Substitutions in a Minibinder Directed at Dephospho-CoA Kinase

The target is dephospho-CoA kinase from Flavobacteriales.

Target sequence: MKIIGLTGGIGSGKSTVLELFKFLGVKTYSADESAKKLVNTDPYLINLIKSSFGDNIYDKGILNSRKLSKIVFEDTEKLKLLNSIIHPAVAKDFKLFLNSNNEDYIVKEAAIIFETKSENSYDKIIFIQAPLEIRIERVMNRDNISREEVMKRINNQLDENLIIDKCDYVIRNENIEDLEDKVLSIHLDLKA

Starting binder sequence: MSEELKNLLRSLNPRAFEKIFEEIGDDKEKRRELAEEFFEEFGEDKFFIFLFFSEYYLEKKEQ

In silico complex, binder last:
């Protein structure tokens, strides 16, 4: 079973591509979504968090993430402690996900791959690319901000020209029909 | 929180977490204010992303 990384810059349409893979029946994984679920559903993890941060970090069985945020922003040692609890739980959950699936491949959503030099963690990498002007308009409309603000965010990301050659697949997200065809093509290639 | 730092966070650049703590240092009052601004601006979903990106920053500090 292959682990396929899916990444792209802001406004590239990564979530749309992820949904297209899901419509093809591909299993997908997101570590941050798993963490959000586990902190409210895994009794062992909940008890570890309570014993480390106090029982009142939970309100009616739901993690008070605002209160936890204050604690870990104020104290780097508390941030280290929280990571030491959550990361192993997510790693175990990901292993269970892999073991419960007998697929040719799965897609792991990754907000960052090359920024953390984690490209060797994947069998293949898919990069989502969109024309600059389309990305700008999407982010301007989504977040209600100026063009200059969007350009600052885009300029703070790695240059796509530096990373495209390291990716096994590049999807150019210009319209939905081309996107569907490209996703299907990649799907058939990964199953071969 | 400066607009430059907010834009780094919005771009999901893990170096934003280095800059968060470099810019405000160990001042607990400024860190508390930052936590409120972060949560008001970005919400719960970005907090979990922050946790995973912060590991990158913490590993660099242990060098």
């Amino acid at each position: 079973m292959k682990i396929i990384g899916l990444t792209g810059g802001i406004g590239s349409g990564k979530s749309t591509v992820l949904e297209l893979f899901k419509f093809l029946g591909v299993k997908t994984y997101s570590a941050d979504e798993s963490a959000k679920k586990l902190v409210n559903t895994d009794p062992y993890l909940i008890n570890l968090i309570k014993s480390s941060f106090g029982d009142n970090i939970y309100d009616k069985g739901i993690l008070n993430s605002r209160k936890l945020s204050k604690i870990v922003f104020e104290d780097t040692e508390k941030l280290k402690l929280l990571n030491s609890i959550i990361h192993p739980a997510v790693a175990k959950d990901f292993k269970l996900f892999l073991n419960s699936n007998n697929e040719d491949y799965i897609v792991k959503e990754a907000a960052i791959i090359f920024e953390t030099k984690s490209e060797n963690s994947y069998d293949k990498i898919i990069f989502i690319q969109a024309p600059l002007e389309i990305r700008i308009e999407r982010v301007m409309n989504r977040d209600n901000i100026s063009r200059e603000e969007v350009m600052k965010r885009i300029n703070n990301q790695l240059d796509e020209n530096l990373i495209i050659d390291k990716c096994d697949y590049v999807i150019r997200n210009e319209n939905i029909e081309d996107l569907e065809d490209k996703v299907l093509s990649i799907h058939l290639d990964l199953k071969a | 929180m400066s607009e430059e730092l907010k834009n780094l966070l919005r771009s999901l650049n893990p170096r934003a977490f280095e800059k968060i703590f470099e810019e405000i240092g160990d001042d607990k009052e400024k860190r508390r204010e930052l936590a409120e601004e972060f949560f008001e601006e970005f919400g719960e979903d970005k907090f979990f992303i922050f946790l995973f990106f912060s590991e990158y920053y913490l590993e660099k500090k242990e060098q």

All structures and outcomes described here come from computation, and no affinity has been measured.

The first design changes E to R at position 55, in the binder's fourth helix, and what this produces is essentially unaltered predicted binding. The glutamate packs against target H87 and forms a hydrogen bond with it, whereas the arginine retains only the packing. Neither that bond nor the negative charge appears essential, and the starting sequence is kept.

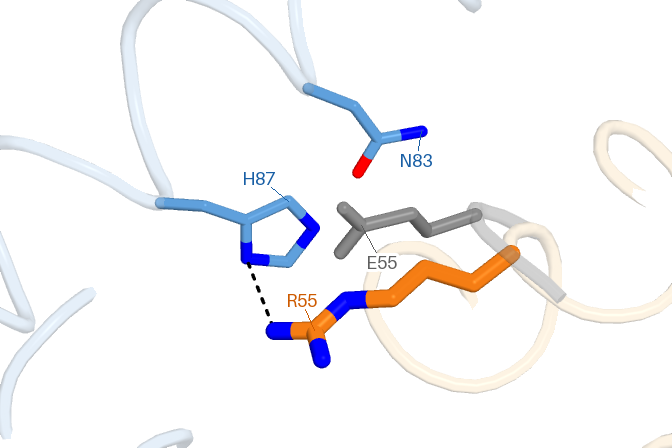
E to R at position 55 beside target N83 and H87, with the old side chain gray, the new one orange and target residues blue. In every panel, a dashed line is a polar contact in that particular model; a bond that most other predictions lack is treated as absent in the text.

Changing S to A at position 11 together with A to S at position 16 is expected to improve binding. In the first helix, S11 lies against target R153 and N156 and makes a backbone hydrogen bond to Q157, while the alanine only grazes Q157. Position 16 has no stable contact in either form. Elsewhere, binder L12, F21 and F47 gain packing on target I10, F73 and L82, respectively, which may reflect a better seating of nonpolar groups. Neither substitution can be credited alone, and both pass into the best design so far.

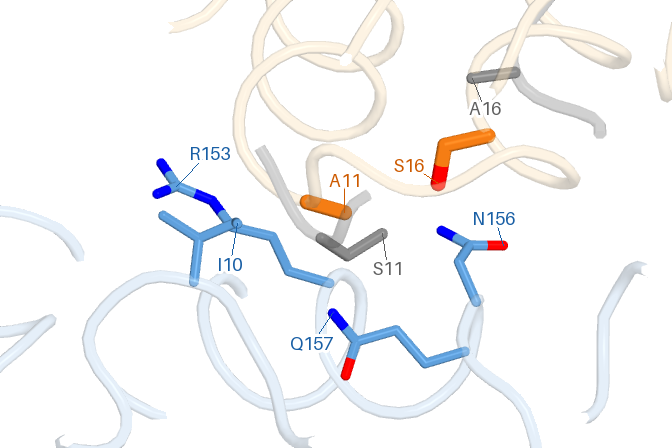
S to A at position 11 and A to S at position 16, with target I10, R153, N156 and Q157.

Should the binder change R to N at position 10, F to H at 38, L to Y at 51 and E to Y at 55, predicted recognition of the target deteriorates sharply. No reliable complex emerges. Beforehand, binder F38 rests on target F73, L51 on L82 and E55 on H87, while R10 has no lasting contact. A more polar ring at 38 or crowding by the tyrosines could be responsible, but the effects cannot be separated.

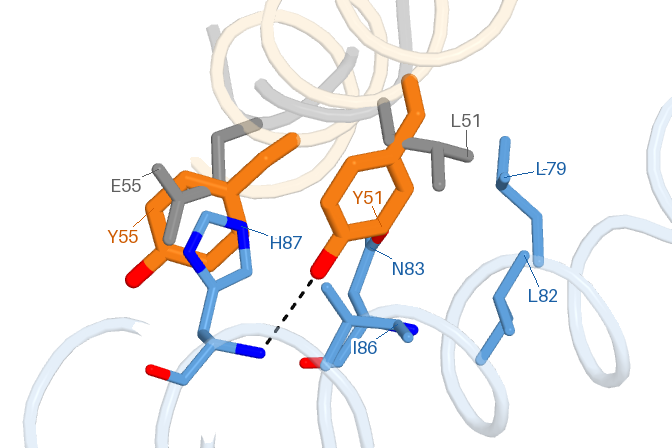
L to Y at position 51 and E to Y at position 55, with target L79, L82, N83, I86 and H87.

In terms of modelled binding, the design with F to K at position 52 is impaired. The phenylalanine, in the fourth helix, covers target A31, D32, A35, H87 and V90. Lysine instead forms a salt bridge with D32 and lies against I112. In this sequence, the new charge pair apparently does not repay the loss of broad aromatic packing, and the substitution is not retained.

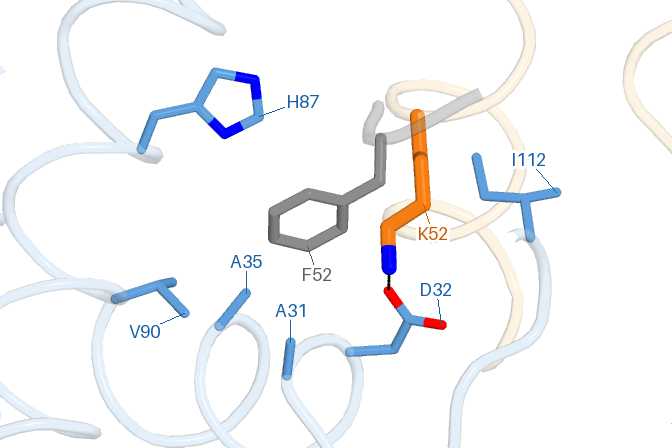
F to K at position 52, with target A31, D32, A35, H87, V90 and I112.

Substituting L to Y at position 58 weakens predicted binding. The leucine, late in the fourth helix, packs on target L79 and K80. Tyrosine preserves this packing and adds contact and a hydrogen bond with T76, so the local interactions do not explain the decline. More distant contacts also shift, with binder L12 leaving target I10, which suggests that the larger ring may disturb the overall fit. Leucine stays.

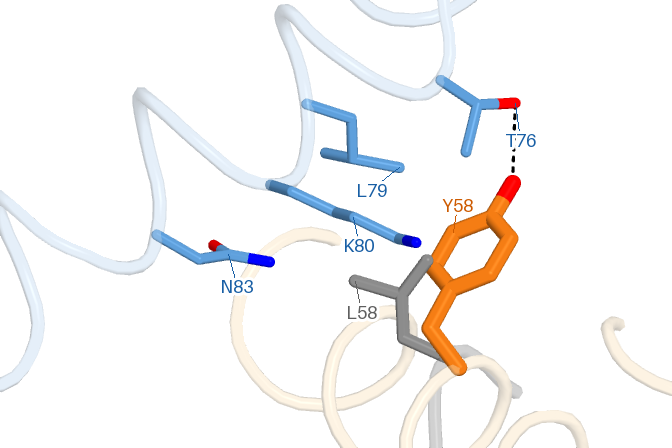
L to Y at position 58, with target T76, L79, K80 and N83.

Carrying N to D at position 13 and F to W at position 21, the binder is about unchanged in predicted binding relative to the best design so far. The loop aspartate sits more firmly against target Q157 than the asparagine does, and tryptophan in the second helix meets target F73 just as phenylalanine does. The larger ring seems to be accommodated without finding a new partner, and the pair is not adopted.

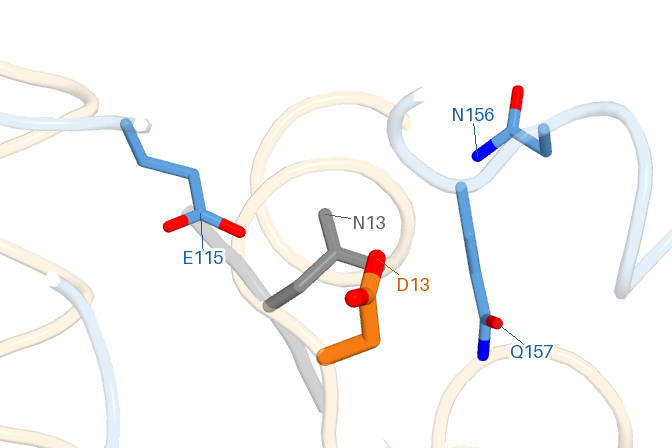
N to D at position 13, with target E115, N156 and Q157.

The next design changes A to Y at position 11, L to M at 12, K to L at 46 and F to I at 48, and what these produce is much weaker predicted binding. The complex can no longer be placed with confidence. Of the original residues, A11 skims target Q157, L12 meets I10 and K46 has no steady partner, whereas F48 spans target D32, A35, K36 and V39. A shorter, branched isoleucine may cover that surface poorly, although the bulky tyrosine at 11 is another possible cause.

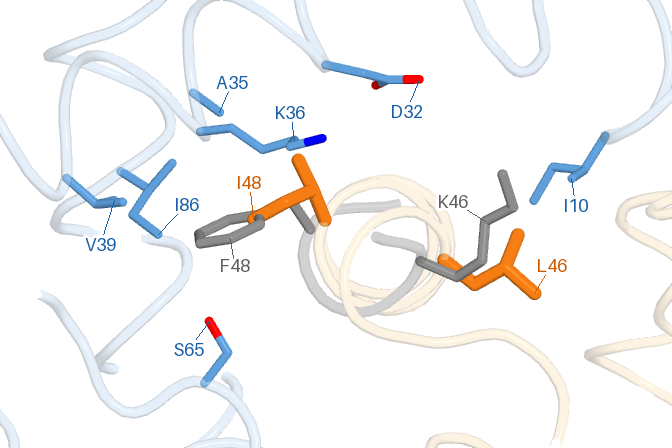
F to I at position 48 and K to L at position 46, with target I10, D32, A35, K36, V39, S65 and I86.

Changing F to L at position 47, F to Y at 50, F to G at 52 and E to D at 62, all in the fourth helix, is expected to weaken binding greatly. Binder F47 reaches target L68, S69, V72 and L82, but leucine meets only S65 and S69. Glycine surrenders the packing of F52 and scarcely reaches target I112, and the shorter aspartate loses the salt bridge to target K80. Tyrosine at 50 stays on target F73 and L79. Lost hydrophobic contact is a plausible cause, perhaps compounded by the tendency of glycine to loosen helices.

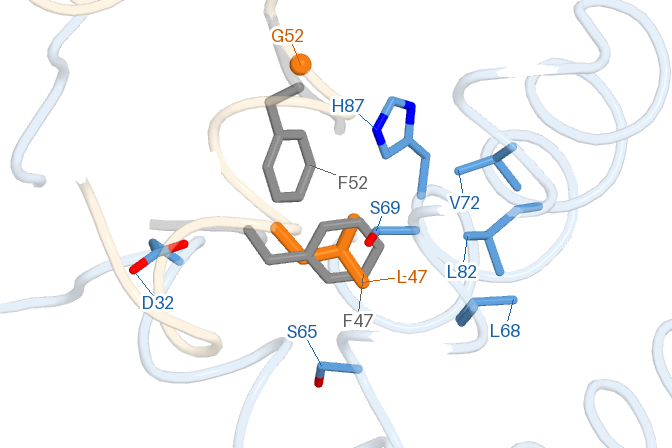
F to L at position 47 and F to G at position 52, with target D32, S65, L68, S69, V72, L82 and H87.

Should the binder change L to D at position 34, F to L at 38, Y to A at 57 and L to M at 58, modelled recognition deteriorates severely. No dependable arrangement of the two chains is found. Binder L34 and F38, in the third helix, both originally lie against target F73, while Y57 brushes T76 and L58 covers L79 and K80. A carboxylate is a poor partner for the F73 ring, making position 34 a reasonable but unproven suspect.

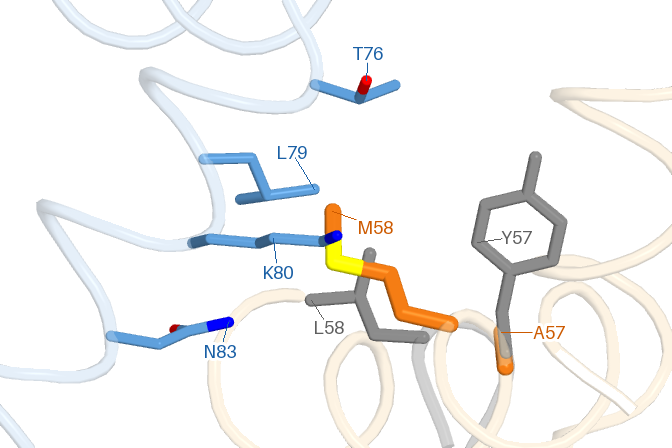
L to M at position 58 and Y to A at position 57, with target T76, L79, K80 and N83.

In predicted binding, the design with K to S at position 19, F to L at 38, F to S at 48 and E to D at 62 is heavily impaired. Its placement on the target is again uncertain. Binder K19 hardly meets target N156, but F38 contacts F73, E62 pairs with K80 and F48 covers the helix bearing A35 and V39. A small, polar serine would leave much of that last surface uncovered, though its share of the loss is unknown.

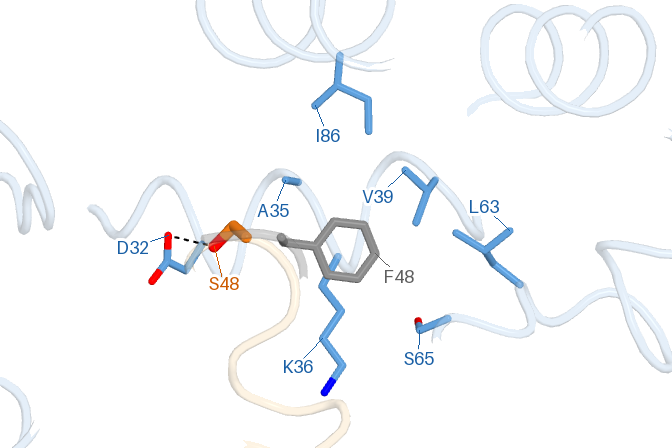
F to S at position 48, with target D32, A35, K36, V39, L63, S65 and I86.

Combining N to D at position 7, F to M at 21, I to L at 49 and F to K at 52 improves predicted binding. Position 7 moves from packing on target R153 to packing and a salt bridge with K152, a natural partner for an acid. Methionine at 21 leaves target F73, which binder F17 now contacts. Position 49 trades packing on target D32 for light contact with D32 and A111, and K52 again pairs with D32 and lies against I112. Lysine was unfavorable alone, so its neighbors or the altered seating probably matter. All four substitutions enter the best design so far.

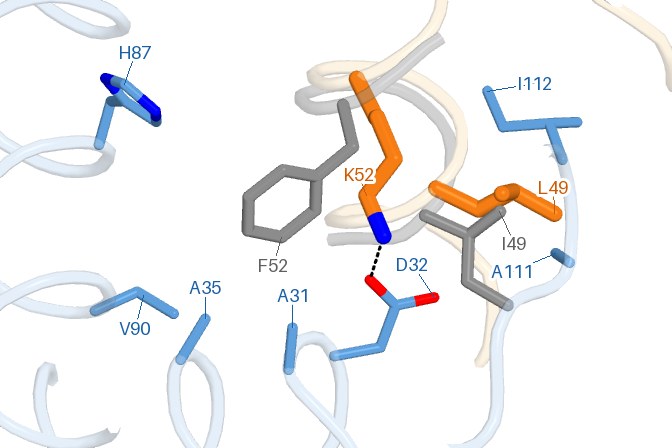
F to K at position 52 and I to L at position 49, with target A31, D32, A35, H87, V90, A111 and I112.

Carrying the reversal K to F at position 52, the binder is impaired in computed binding relative to this new sequence. The ring returns to target A31, D32, H87 and V90, at the cost of the D32 salt bridge and the I112 contact, and binder F17 leaves target F73. This design isolates position 52 and shows that its preference depends on context: phenylalanine is favored before the substitutions at 7, 21 and 49, and lysine after them. Lysine is kept.

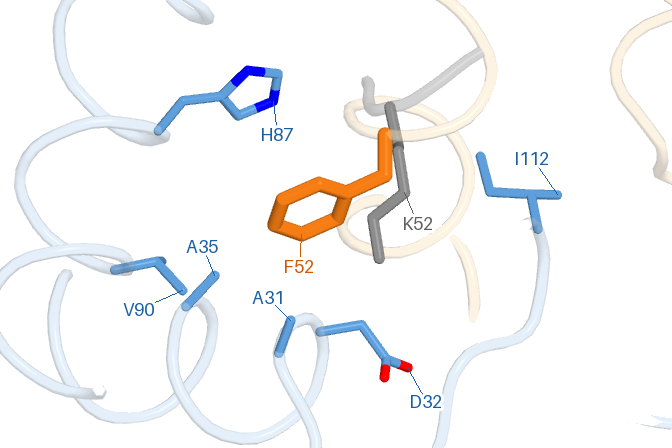
K to F at position 52, with target A31, D32, A35, H87, V90 and I112.

What E to D at position 55 produces is practically unaltered predicted binding. Both acids pack on target N83 and H87, and aspartate adds a hydrogen bond to H87. As the arginine design suggested, that bond seems to count for little, and glutamate remains.

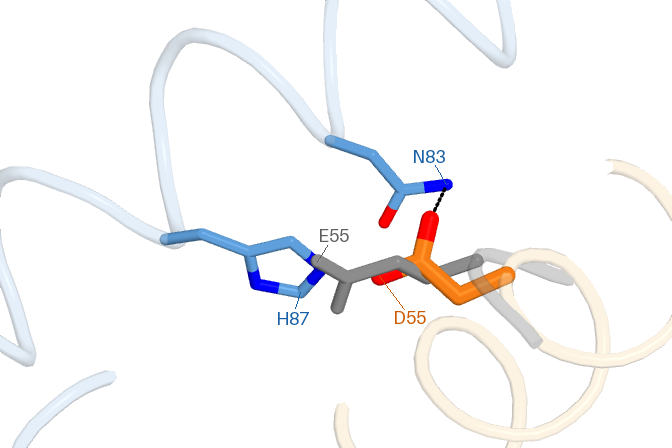
E to D at position 55, with target N83 and H87.

Changing P to G at position 14 is expected to weaken binding drastically. The proline, at the start of the second helix, packs on target I112 and E115, and with glycine no credible complex is obtained. This substitution alone removes both a nonpolar ring and a backbone restraint, so proline probably serves as a contact, a means of holding the local shape, or both. It is retained.

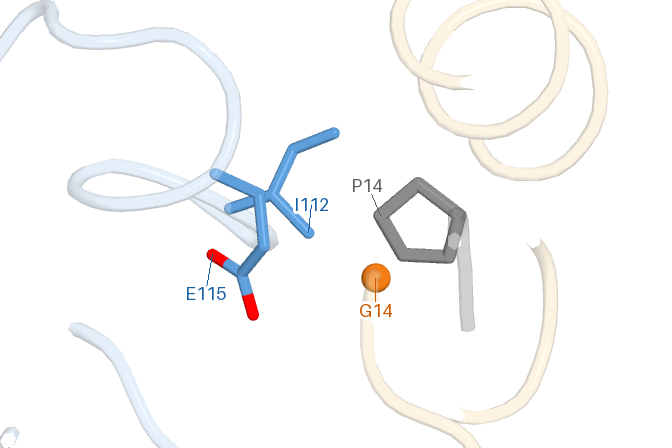
P to G at position 14, with target I112 and E115.

Should E to A be introduced at position 55, predicted recognition of the target improves. Alanine keeps the packing on target N83 and gives up H87. Binder F48 gains target I86, but it also does so with aspartate at 55, so that contact cannot be the whole explanation. Since glutamate, aspartate and arginine perform similarly, the site may prefer a small, uncharged, helix-favoring residue that has no charge to shield from water. Alanine joins the best design so far.

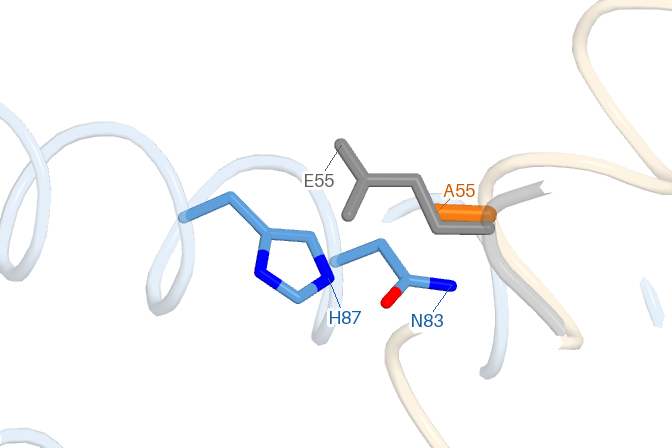
E to A at position 55, with target N83 and H87.

As to modelled binding, the design with F to M at position 48 is effectively unchanged. Methionine maintains the packing on target A35, K36, V39 and I86 and also reaches D32. A long, flexible hydrophobic side chain thus seems able to stand in for the ring, but it brings no clear advantage, and phenylalanine stays.

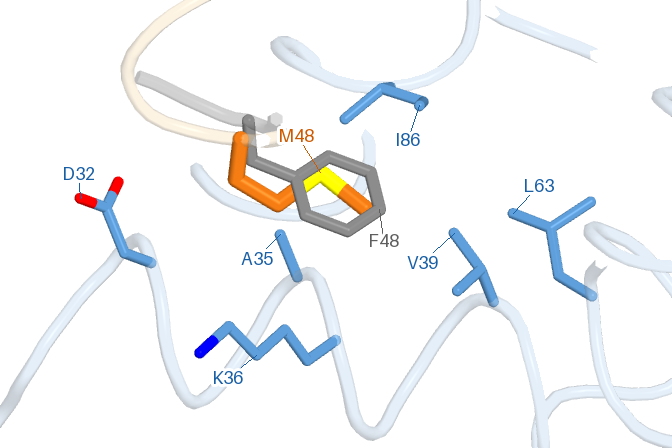
F to M at position 48, with target D32, A35, K36, V39, L63 and I86.

Substituting R to N at position 15 and E to M at position 36 has no appreciable effect on predicted binding. Binder R15 packs on target L158, whereas asparagine only brushes L158 and E115. In the third helix, methionine keeps the packing on target K70 but loses the glutamate's salt bridges to R66 and K70. Those bridges appear dispensable, unless the two substitutions offset each other, and neither is carried forward.

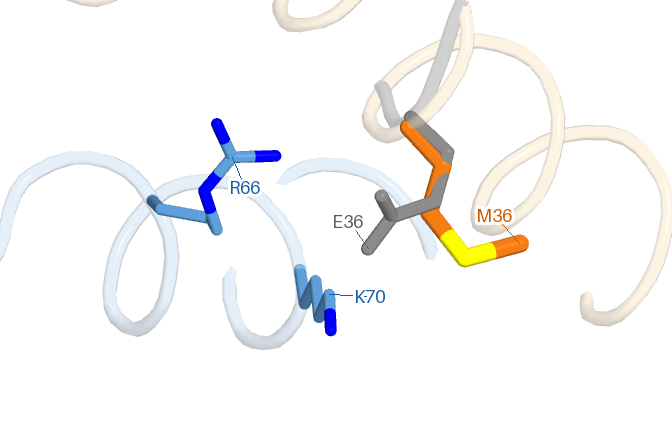
E to M at position 36, with target R66 and K70.

The best design overall is the one obtained with E to A at position 55. It also carries D7, A11, S16, M21, L49 and K52, and it is predicted to bind far better than the starting sequence, with a confidently modelled interface.

Final binder sequence: MSEELKDLLRALNPRSFEKIMEEIGDDKEKRRELAEEFFEEFGEDKFFLFLKFSAYYLEKKEQ

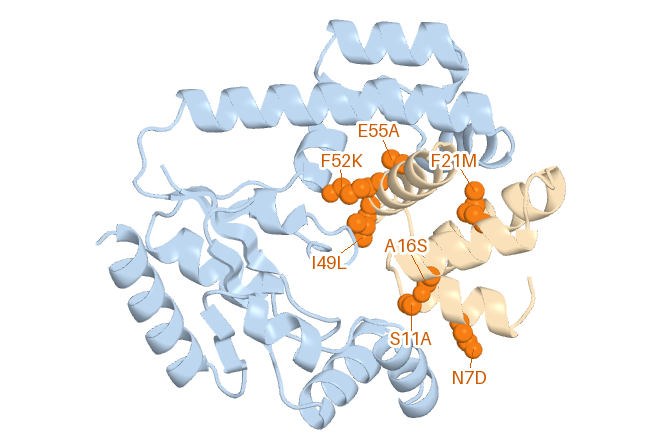
The whole final complex, with the target pale blue, the binder pale orange and side chains that differ from the start as orange spheres.

The predictions favor a binder whose fourth helix lays hydrophobic side chains along the target. Position 47 places phenylalanine near target L68 and S69, position 48 suits phenylalanine or methionine against A35, V39 and I86, and leucines at 51 and 58 cover target L82 and L79. Target F73 is met by binder F17 and F50. Proline at 14, against target I112 and E115, has particularly direct support, as does alanine at 55 beside target N83.

Charge is favored selectively. Aspartate at 7 pairs with target K152, although it is never tested alone. Lysine at 52 is preferred in the company of D7, M21 and L49; in the final model it packs on target H87 and I112, and its earlier salt bridge to D32 is not evident. The predictions discourage glycine at 14, tyrosine at 58 and lysine at 52 without its accompanying substitutions. Less certainly, because the evidence comes from combined changes, they argue against stripping the large side chains from 47, 48 and 52 or placing polar residues against target F73. An added hydrogen bond is not in itself enough to improve predicted binding.